The target was a FlgN family protein from Natranaerobius.

Target sequence: MEKLNEWKQYLEQHRKLTKRFLHLTERQENLLNKEKIDECLNLFDKKKQVMDEITELQKTIAGYKEQYAHLVEEPLLSEIRELQSSSQENMETAMNKIENLEQEFNKRKLNIGEELKRVKQDKQTVNTYFSSKNKSKGEGVFFDKKS

Starting minibinder sequence: DEDEDEDEDETPDERELRRLRRALRRSSSRELAKLMIDFPADDDPERTARLRRMARRALRRLQ

Backbone model:
Amino acid sequence: MEKLNEWKQYLEQHRKLTKRFLHLTERQENLLNKEKIDECLNLFDKKKQVMDEITELQKTIAGYKEQYAHLVEEPLLSEIRELQSSSQENMETAMNKIENLEQEFNKRKLNIGEELKRVKQDKQTVNTYFSSKNKSKGEGVFFDKKS
Amino acid sequence: DEDEDEDEDETPDERELRRLRRALRRSSSRELAKLMIDFPADDDPERTARLRRMARRALRRLQ
């Protein structure tokens, strides 16, 4: 009974961590909409940390399931299944939002890349034109020192 | 002055481009997909198939 309660507590922690991961992903969406790109990208470090916690927790949960699943009866069985379903929903929702974020990151990447190419081409064209064409016809400023 | 075009110091746009490329290459979707596949859910073949489909889509997107 104490071990089954520990298993349930780990599943509750798993749900909380997957919800935190989803929340961080939603924060990225909000920051991107506000054009706070650096803050958005900085959240990846925290998301990695949460994913590492989930990875280790899933190893612990698998061990409990292997050792104690045969002892689980209602109502605990239904509670465990509901917690698992909630965690999966959090992960599925986060995946859909990540796909949208990656589409936006790719669009911004392409736009910046094209603007950098245009600026480079425009600078080269202007420099070549002024360097290689007639500079002898500068418009002199008319000034007269006699007054 | 335009000495930043060729220098090791990045312009803000060049920095953002590099960071965006890194974010897409690292792909949280691939890592999340691995966690979704590895999560021991009890026998729900419809949910497992959906998770697998989402994971495969993410992996194809990157490679």
């Amino acid at each position: 009974m104490e071990k089954l309660n520990e298993w349930k507590q780990y599943l509750e922690q798993h749900r909380k961590l997957t919800k935190r991961f989803l929340h961080l992903t939603e924060r990225q969406e909000n920051l991107l909409n506000k054009e706070k790109i650096d803050e958005c990208l900085n959240l990846f470090d925290k998301k990695k940390q949460v994913m590492d916690e989930i990875t280790e927790l899933q190893k612990t949960i698998a061990g409990y399931k292997e050792q104690y699943a045969h002892l689980v009866e209602e109502p605990l069985l239904s509670e465990i299944r509901e917690l698992q379903s909630s965690s999966q929903e959090n992960m599925e929702t986060a995946m859909n939002k990540i796909e949208n974020l990656e589409q936006e990151f790719n669009k911004r990447k392409l736009n910046i890349g094209e603007e950098l190419k245009r600026v480079k081409q425009d600078k080269q064209t202007v420099n070549t034109y002024f360097s290689s064409k007639n500079k002898s016809k500068g418009e002199g400023v008319f000034f007269d020192k006699k007054s | 002055d335009e000495d930043e075009d060729e220098d090791e110091d990045e312009t803000p746009d060049e920095r953002e481009l590099r960071r965006l490329r890194r974010a897409l290459r690292r792909s949280s979707s691939r890592e999340l997909a691995k966690l979704m596949i590895d999560f021991p859910a009890d026998d729900d073949p419809e949910r497992t198939a959906r998770l697998r489909r989402m994971a495969r889509r993410a992996l194809r997107r990157l490679q």

All structures and binding effects described here were computed, and only experiments could confirm them.

Following the mutations E16G and L32A in round 1, the binder was predicted to bind much more weakly. In its first helix, E16 had rested against target I37 and I112, whereas glycine made no lasting contact. In its second helix, L32 had sat among target F21, M91, A94 and M95, of which alanine reached only F21. An underfilled hydrophobic patch or a helix loosened by glycine could each have contributed. The starting design remained the current lead.

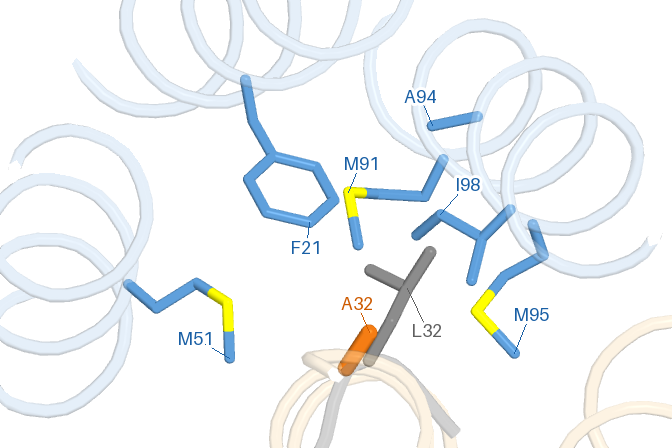
L32A beside target F21, M91, A94 and M95, with the old side chain gray, the new one orange and target residues blue. In every panel, a dashed line is a polar contact in that particular model; a bond that most other predictions lack is treated as absent in the text.

Judged against the current lead, the S29H variant of round 2 had a predicted hold that was neither firmer nor looser. Histidine, early in the second helix, preserved the serine's hydrogen bond to target E102 and also touched target M95, I98 and E99. The extra surface brought no evident benefit, and S29 stayed.

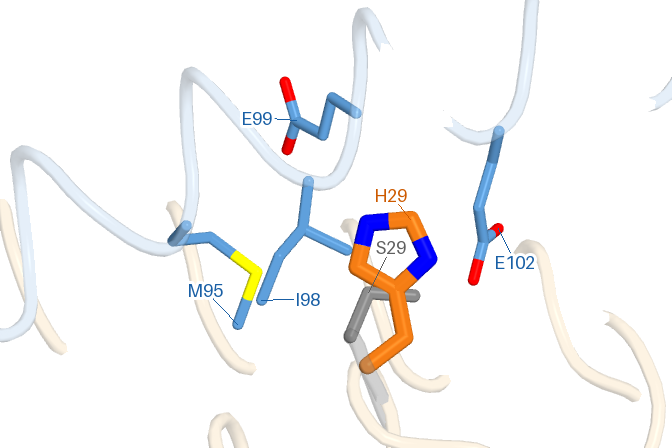
S29H with target M95, I98, E99 and E102.

In round 3, the binder carrying L35A and L51H showed a gain in predicted affinity over the current lead. Alanine in the second helix gave up the leucine's contacts with target M51, I54 and T55 but kept the backbone hydrogen bond to target Q58. In the third helix, histidine lay against target Q88 and E92 as leucine had, reached target M91 and formed a hydrogen bond to E92. A polar ring plausibly suited those largely polar neighbors, although neither mutation was tested alone. Both were carried forward.

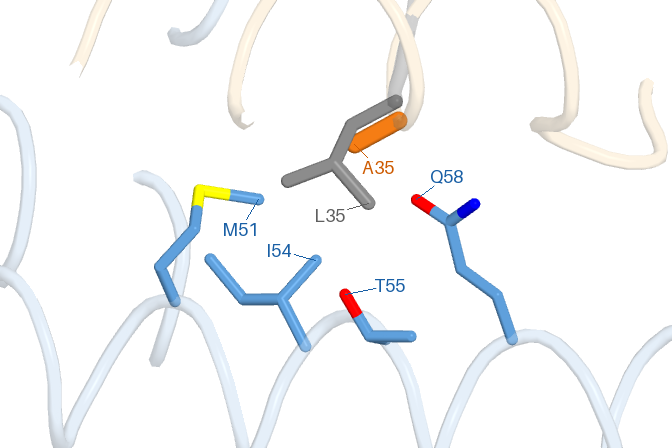
L35A with target M51, I54, T55 and Q58.

In the E16D and L32K variant of round 4, predicted recognition of the target was far poorer. No reliable bound arrangement emerged, so the new contacts could not be read. In the current lead, binder E16 touched target I37 and I112 and formed a salt bridge with target R108, which a shorter aspartate might struggle to reach. Binder L32 was surrounded by target F21, M51, M91, A94 and M95, a probably costly place to bury a lysine's charge. As in round 1, the two effects could not be separated, and both mutations were dropped.

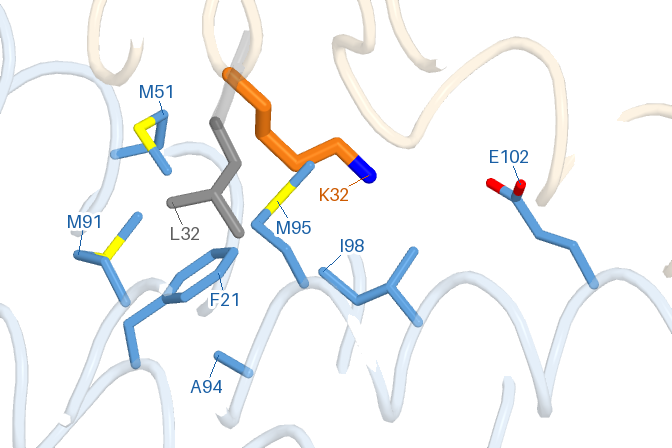
L32K with target F21, M51, M91, A94 and M95.

Where A35Q was made in round 5, predicted affinity was preserved. Glutamine kept the backbone hydrogen bond to target Q58 and added side-chain hydrogen bonds to target T55 and Q58, while binder F39 lost touch with target L11. The new bonds may only have replaced ones to water. The current lead kept A35.

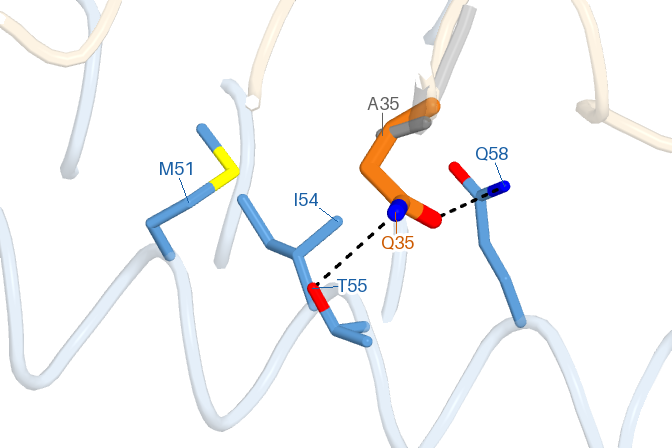
A35Q with target M51, I54, T55 and Q58.

Following E4S and D5E in round 6, the binder was expected to bind about as strongly as before. Both positions lay in its acidic N-terminal tail. E4 had only grazed target K123, and neither S4 nor either residue at position 5 held a persistent contact. There was apparently little to gain or lose here, and neither mutation was kept.

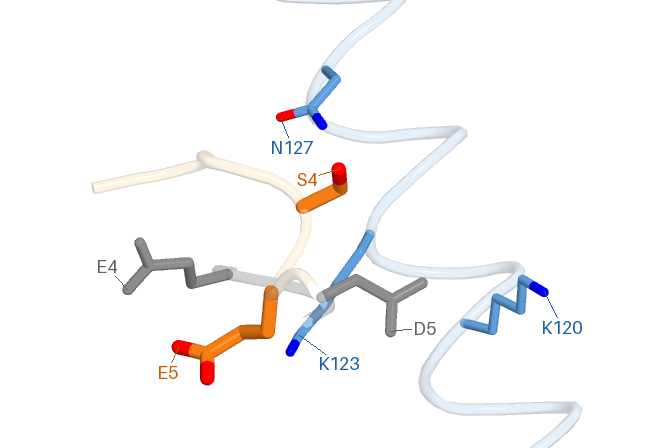
E4S and D5E with target K120, K123 and N127.

Judged against the current lead, the modelled hold of round 7's E31D and M36H variant was far looser. In the binder's second helix, E31 had leaned on target M51, and M36 on target M91, E92 and M95. Neither replacement engaged the target consistently. Binder L32 also lost target A94, and binder F39 lost target L11 and M91. Exchanging a flexible, nonpolar methionine for a polar ring may have unsettled this hydrophobic region, but shortening E31 could also have mattered. The pair was discarded.

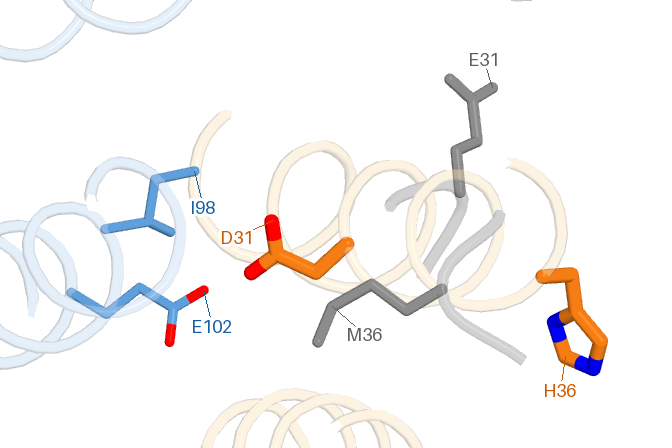
E31D and M36H with target I98 and E102, the old binder laid onto the new pose.

In round 8, the binder carrying D38N and R47E showed essentially no change in predicted affinity from the current lead. Position 38, in the second helix, only brushed target Q58 with either side chain. In the third helix, R47 had made a hydrogen bond to target Q88 and a salt bridge to target E92. Glutamate instead bonded to target S85 and sat near the like charge of target E89. Binder T48 picked up a hydrogen bond to Q88, perhaps compensating. Neither mutation was carried forward.

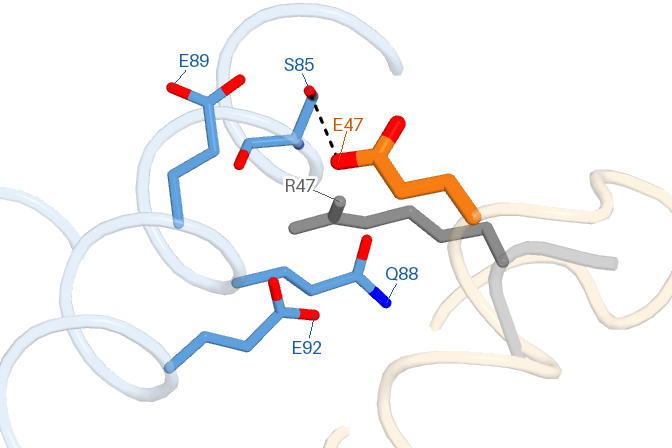
R47E with target S85, Q88, E89 and E92.

In the D3M and D5E variant of round 9, computed recognition of the target was intact. These tail positions had no stable contact before or after, so even a hydrophobic methionine seemed to find no partner. The current lead was unchanged.

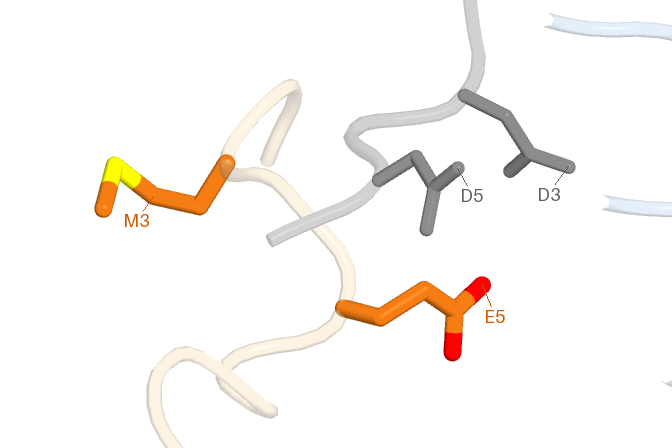
D3M and D5E, the old binder laid onto the new pose, with no target residue near enough to be drawn.

Where R47N was made in round 10, the binder's predicted affinity held level. Asparagine retained the hydrogen bond to target Q88 but lost the salt bridge to target E92. Together with round 8, this suggested that the salt bridge was dispensable, since positive, negative and neutral side chains all fared similarly. R47 stayed.

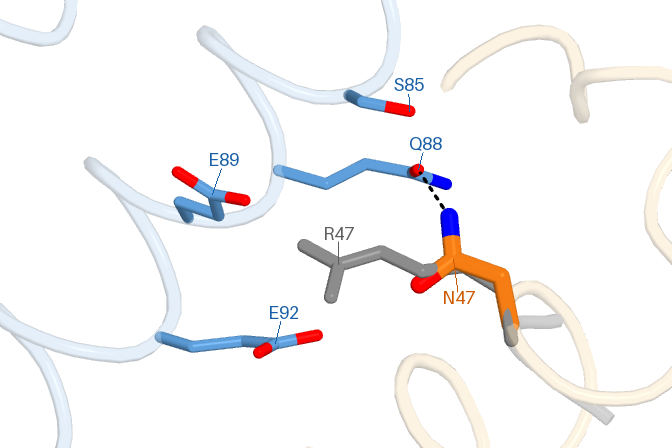
R47N with target S85, Q88, E89 and E92.

Following R19L and A58V in round 11, the binder was predicted to bind more strongly. In the first helix, R19 had touched target L41, with a salt bridge to target D38 and a hydrogen bond to target N42. Leucine gave up both polar links and settled against target I37 and L41. In the third helix, valine met target M95, as alanine had. Better nonpolar packing at either site could explain the gain, but the credit could not be divided. This variant became the current lead.

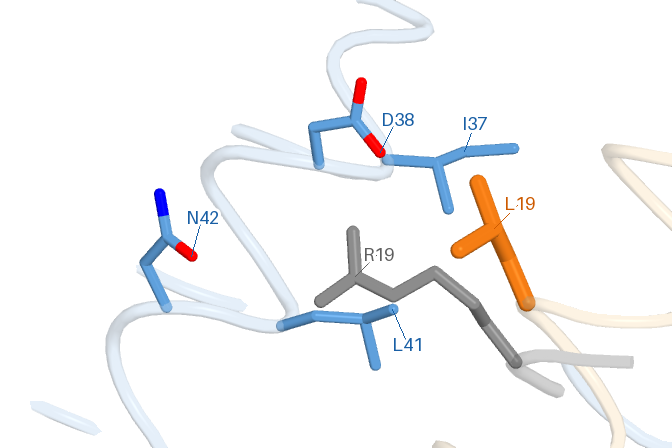
R19L with target I37, D38, L41 and N42.

Judged against the current lead, the D43Y variant of round 12 had a firmer predicted hold. From the loop between the binder's second and third helices, aspartate had only skimmed target R81 and Q84. Tyrosine reached target W7, L77, I80 and R81, formed a hydrogen bond to the backbone of target A69, and made a backbone hydrogen bond to R81. The longer side chain probably helped by reaching a largely nonpolar patch that aspartate had missed. D43Y was carried forward.

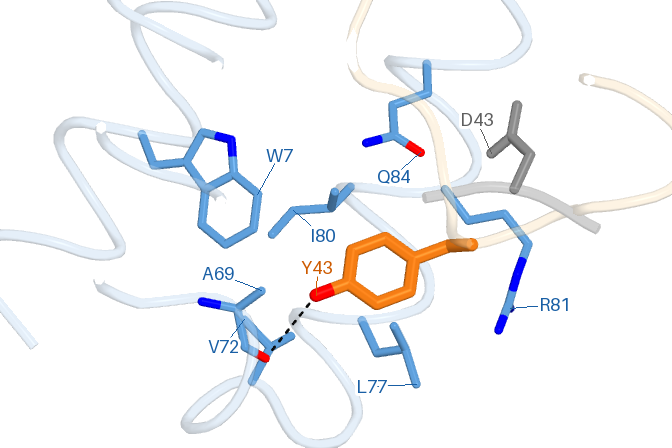
D43Y with target W7, A69, L77, I80, R81 and Q84.

In comparison to the current lead, the binder carrying L24M in round 13 showed no appreciable change in predicted affinity. Leucine, in the first helix, had touched target E102, F105, N106 and K109, while methionine kept only F105 and N106. A nonpolar side chain against F105 may have been sufficient. L24 was retained.

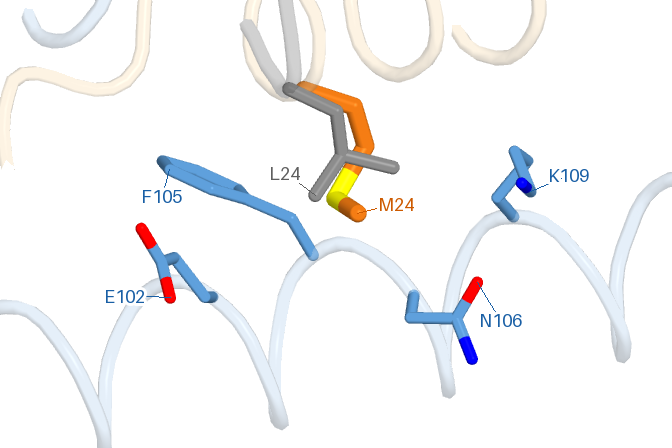
L24M with target E102, F105, N106 and K109.

In the S27M variant of round 14, modelled recognition of the target was much poorer. Serine, in the turn between the binder's first two helices, had hydrogen-bonded to target E102. Methionine found no lasting partner, and the binder shifted on the target. Binder S29 lost its own bond to E102, L32 lost target F21, and M36 lost target M95. The small polar residue had probably helped position the neighboring helix, through its bond or by shaping the turn. The mutation was dropped.

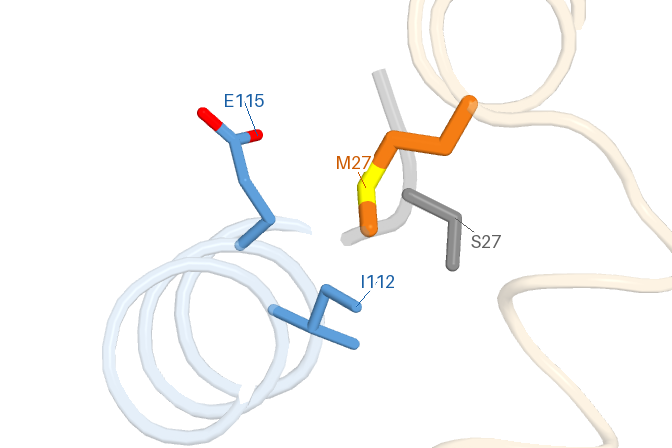
S27M with target I112 and E115, the old binder laid onto the new pose.

Where S28T was made in round 15, predicted affinity stayed about the same. At the start of the binder's second helix, serine had been in only marginal contact with target F21, K47 and I98. Threonine, with its extra methyl group, rested against F21, apparently too small an addition to matter. S28 stayed.

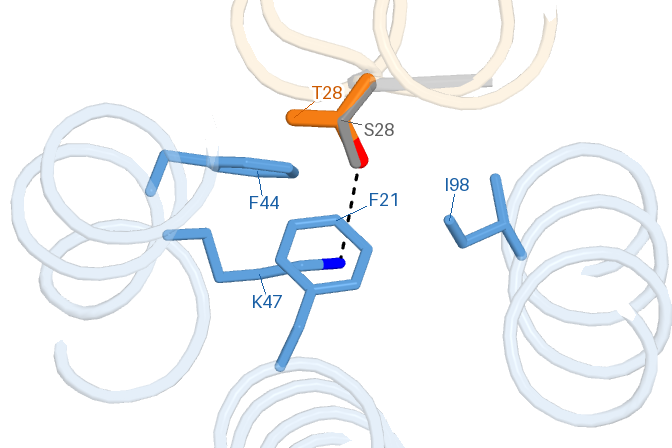
S28T with target F21, F44, K47 and I98.

Following Y43E in round 16, the binder was predicted to bind about as strongly as before. Glutamate lost the tyrosine's contact with target I80 and its bond to target A69. It still reached target W7 and L77, kept the backbone hydrogen bond to target R81 and added a hydrogen bond to target Q84. This suggested that reach, which the original aspartate lacked, mattered more than an aromatic ring. The current lead kept Y43.

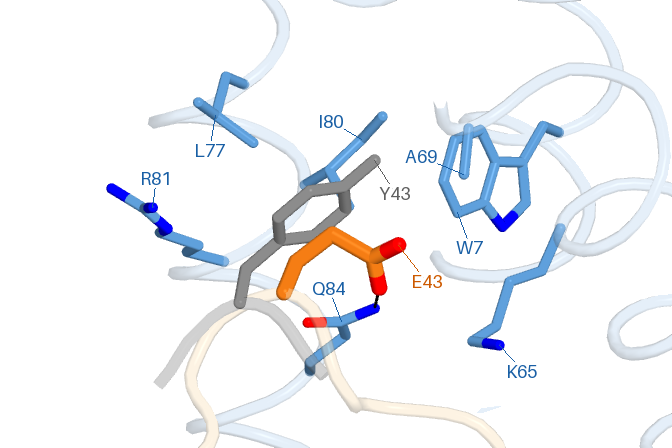
Y43E with target W7, L77, I80, R81 and Q84.

The best design overall came from round 12 and carried R19L, L35A, D43Y, L51H and A58V. It had a confidently modelled interface and was predicted to bind far better than the starting design.

Final sequence: DEDEDEDEDETPDERELRLLRRALRRSSSRELAKAMIDFPADYDPERTARHRRMARRVLRRLQ

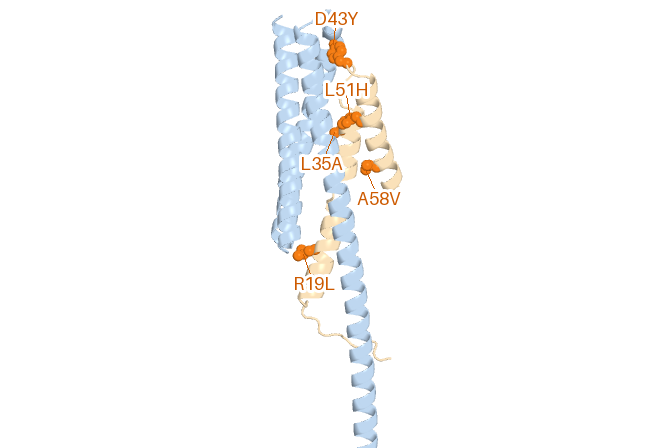
The whole final complex, with the target pale blue, the binder pale orange and the side chains that differ from the start as orange spheres.

The predictions favored a binder that covered the target's nonpolar patches with side chains long enough to reach them. Binder L32 and M36 filled the region around target F21, M91 and M95, and binder F39, never mutated, lay between target L11, H14 and M91. In the binder's first helix, L19 met target I37 and L41, while L20 and a leucine or methionine at 24 met target F105. Binder position 43 did well with tyrosine or glutamate extending to target W7 and L77. Among polar contacts, the models favored serine at binder position 27 bonding to target E102. Histidine at binder position 51, bonding to target E92, also belonged to an improved design, though like L19 it arrived with a second mutation.

The predictions argued against methionine at binder position 27, and against the pairs that shrank or charged L32 while shortening E16, or made M36 polar while shortening E31. The binder's tail and its positions 28, 29, 35, 38 and 47 tolerated the substitutions tried, but added contacts there brought no predicted gain.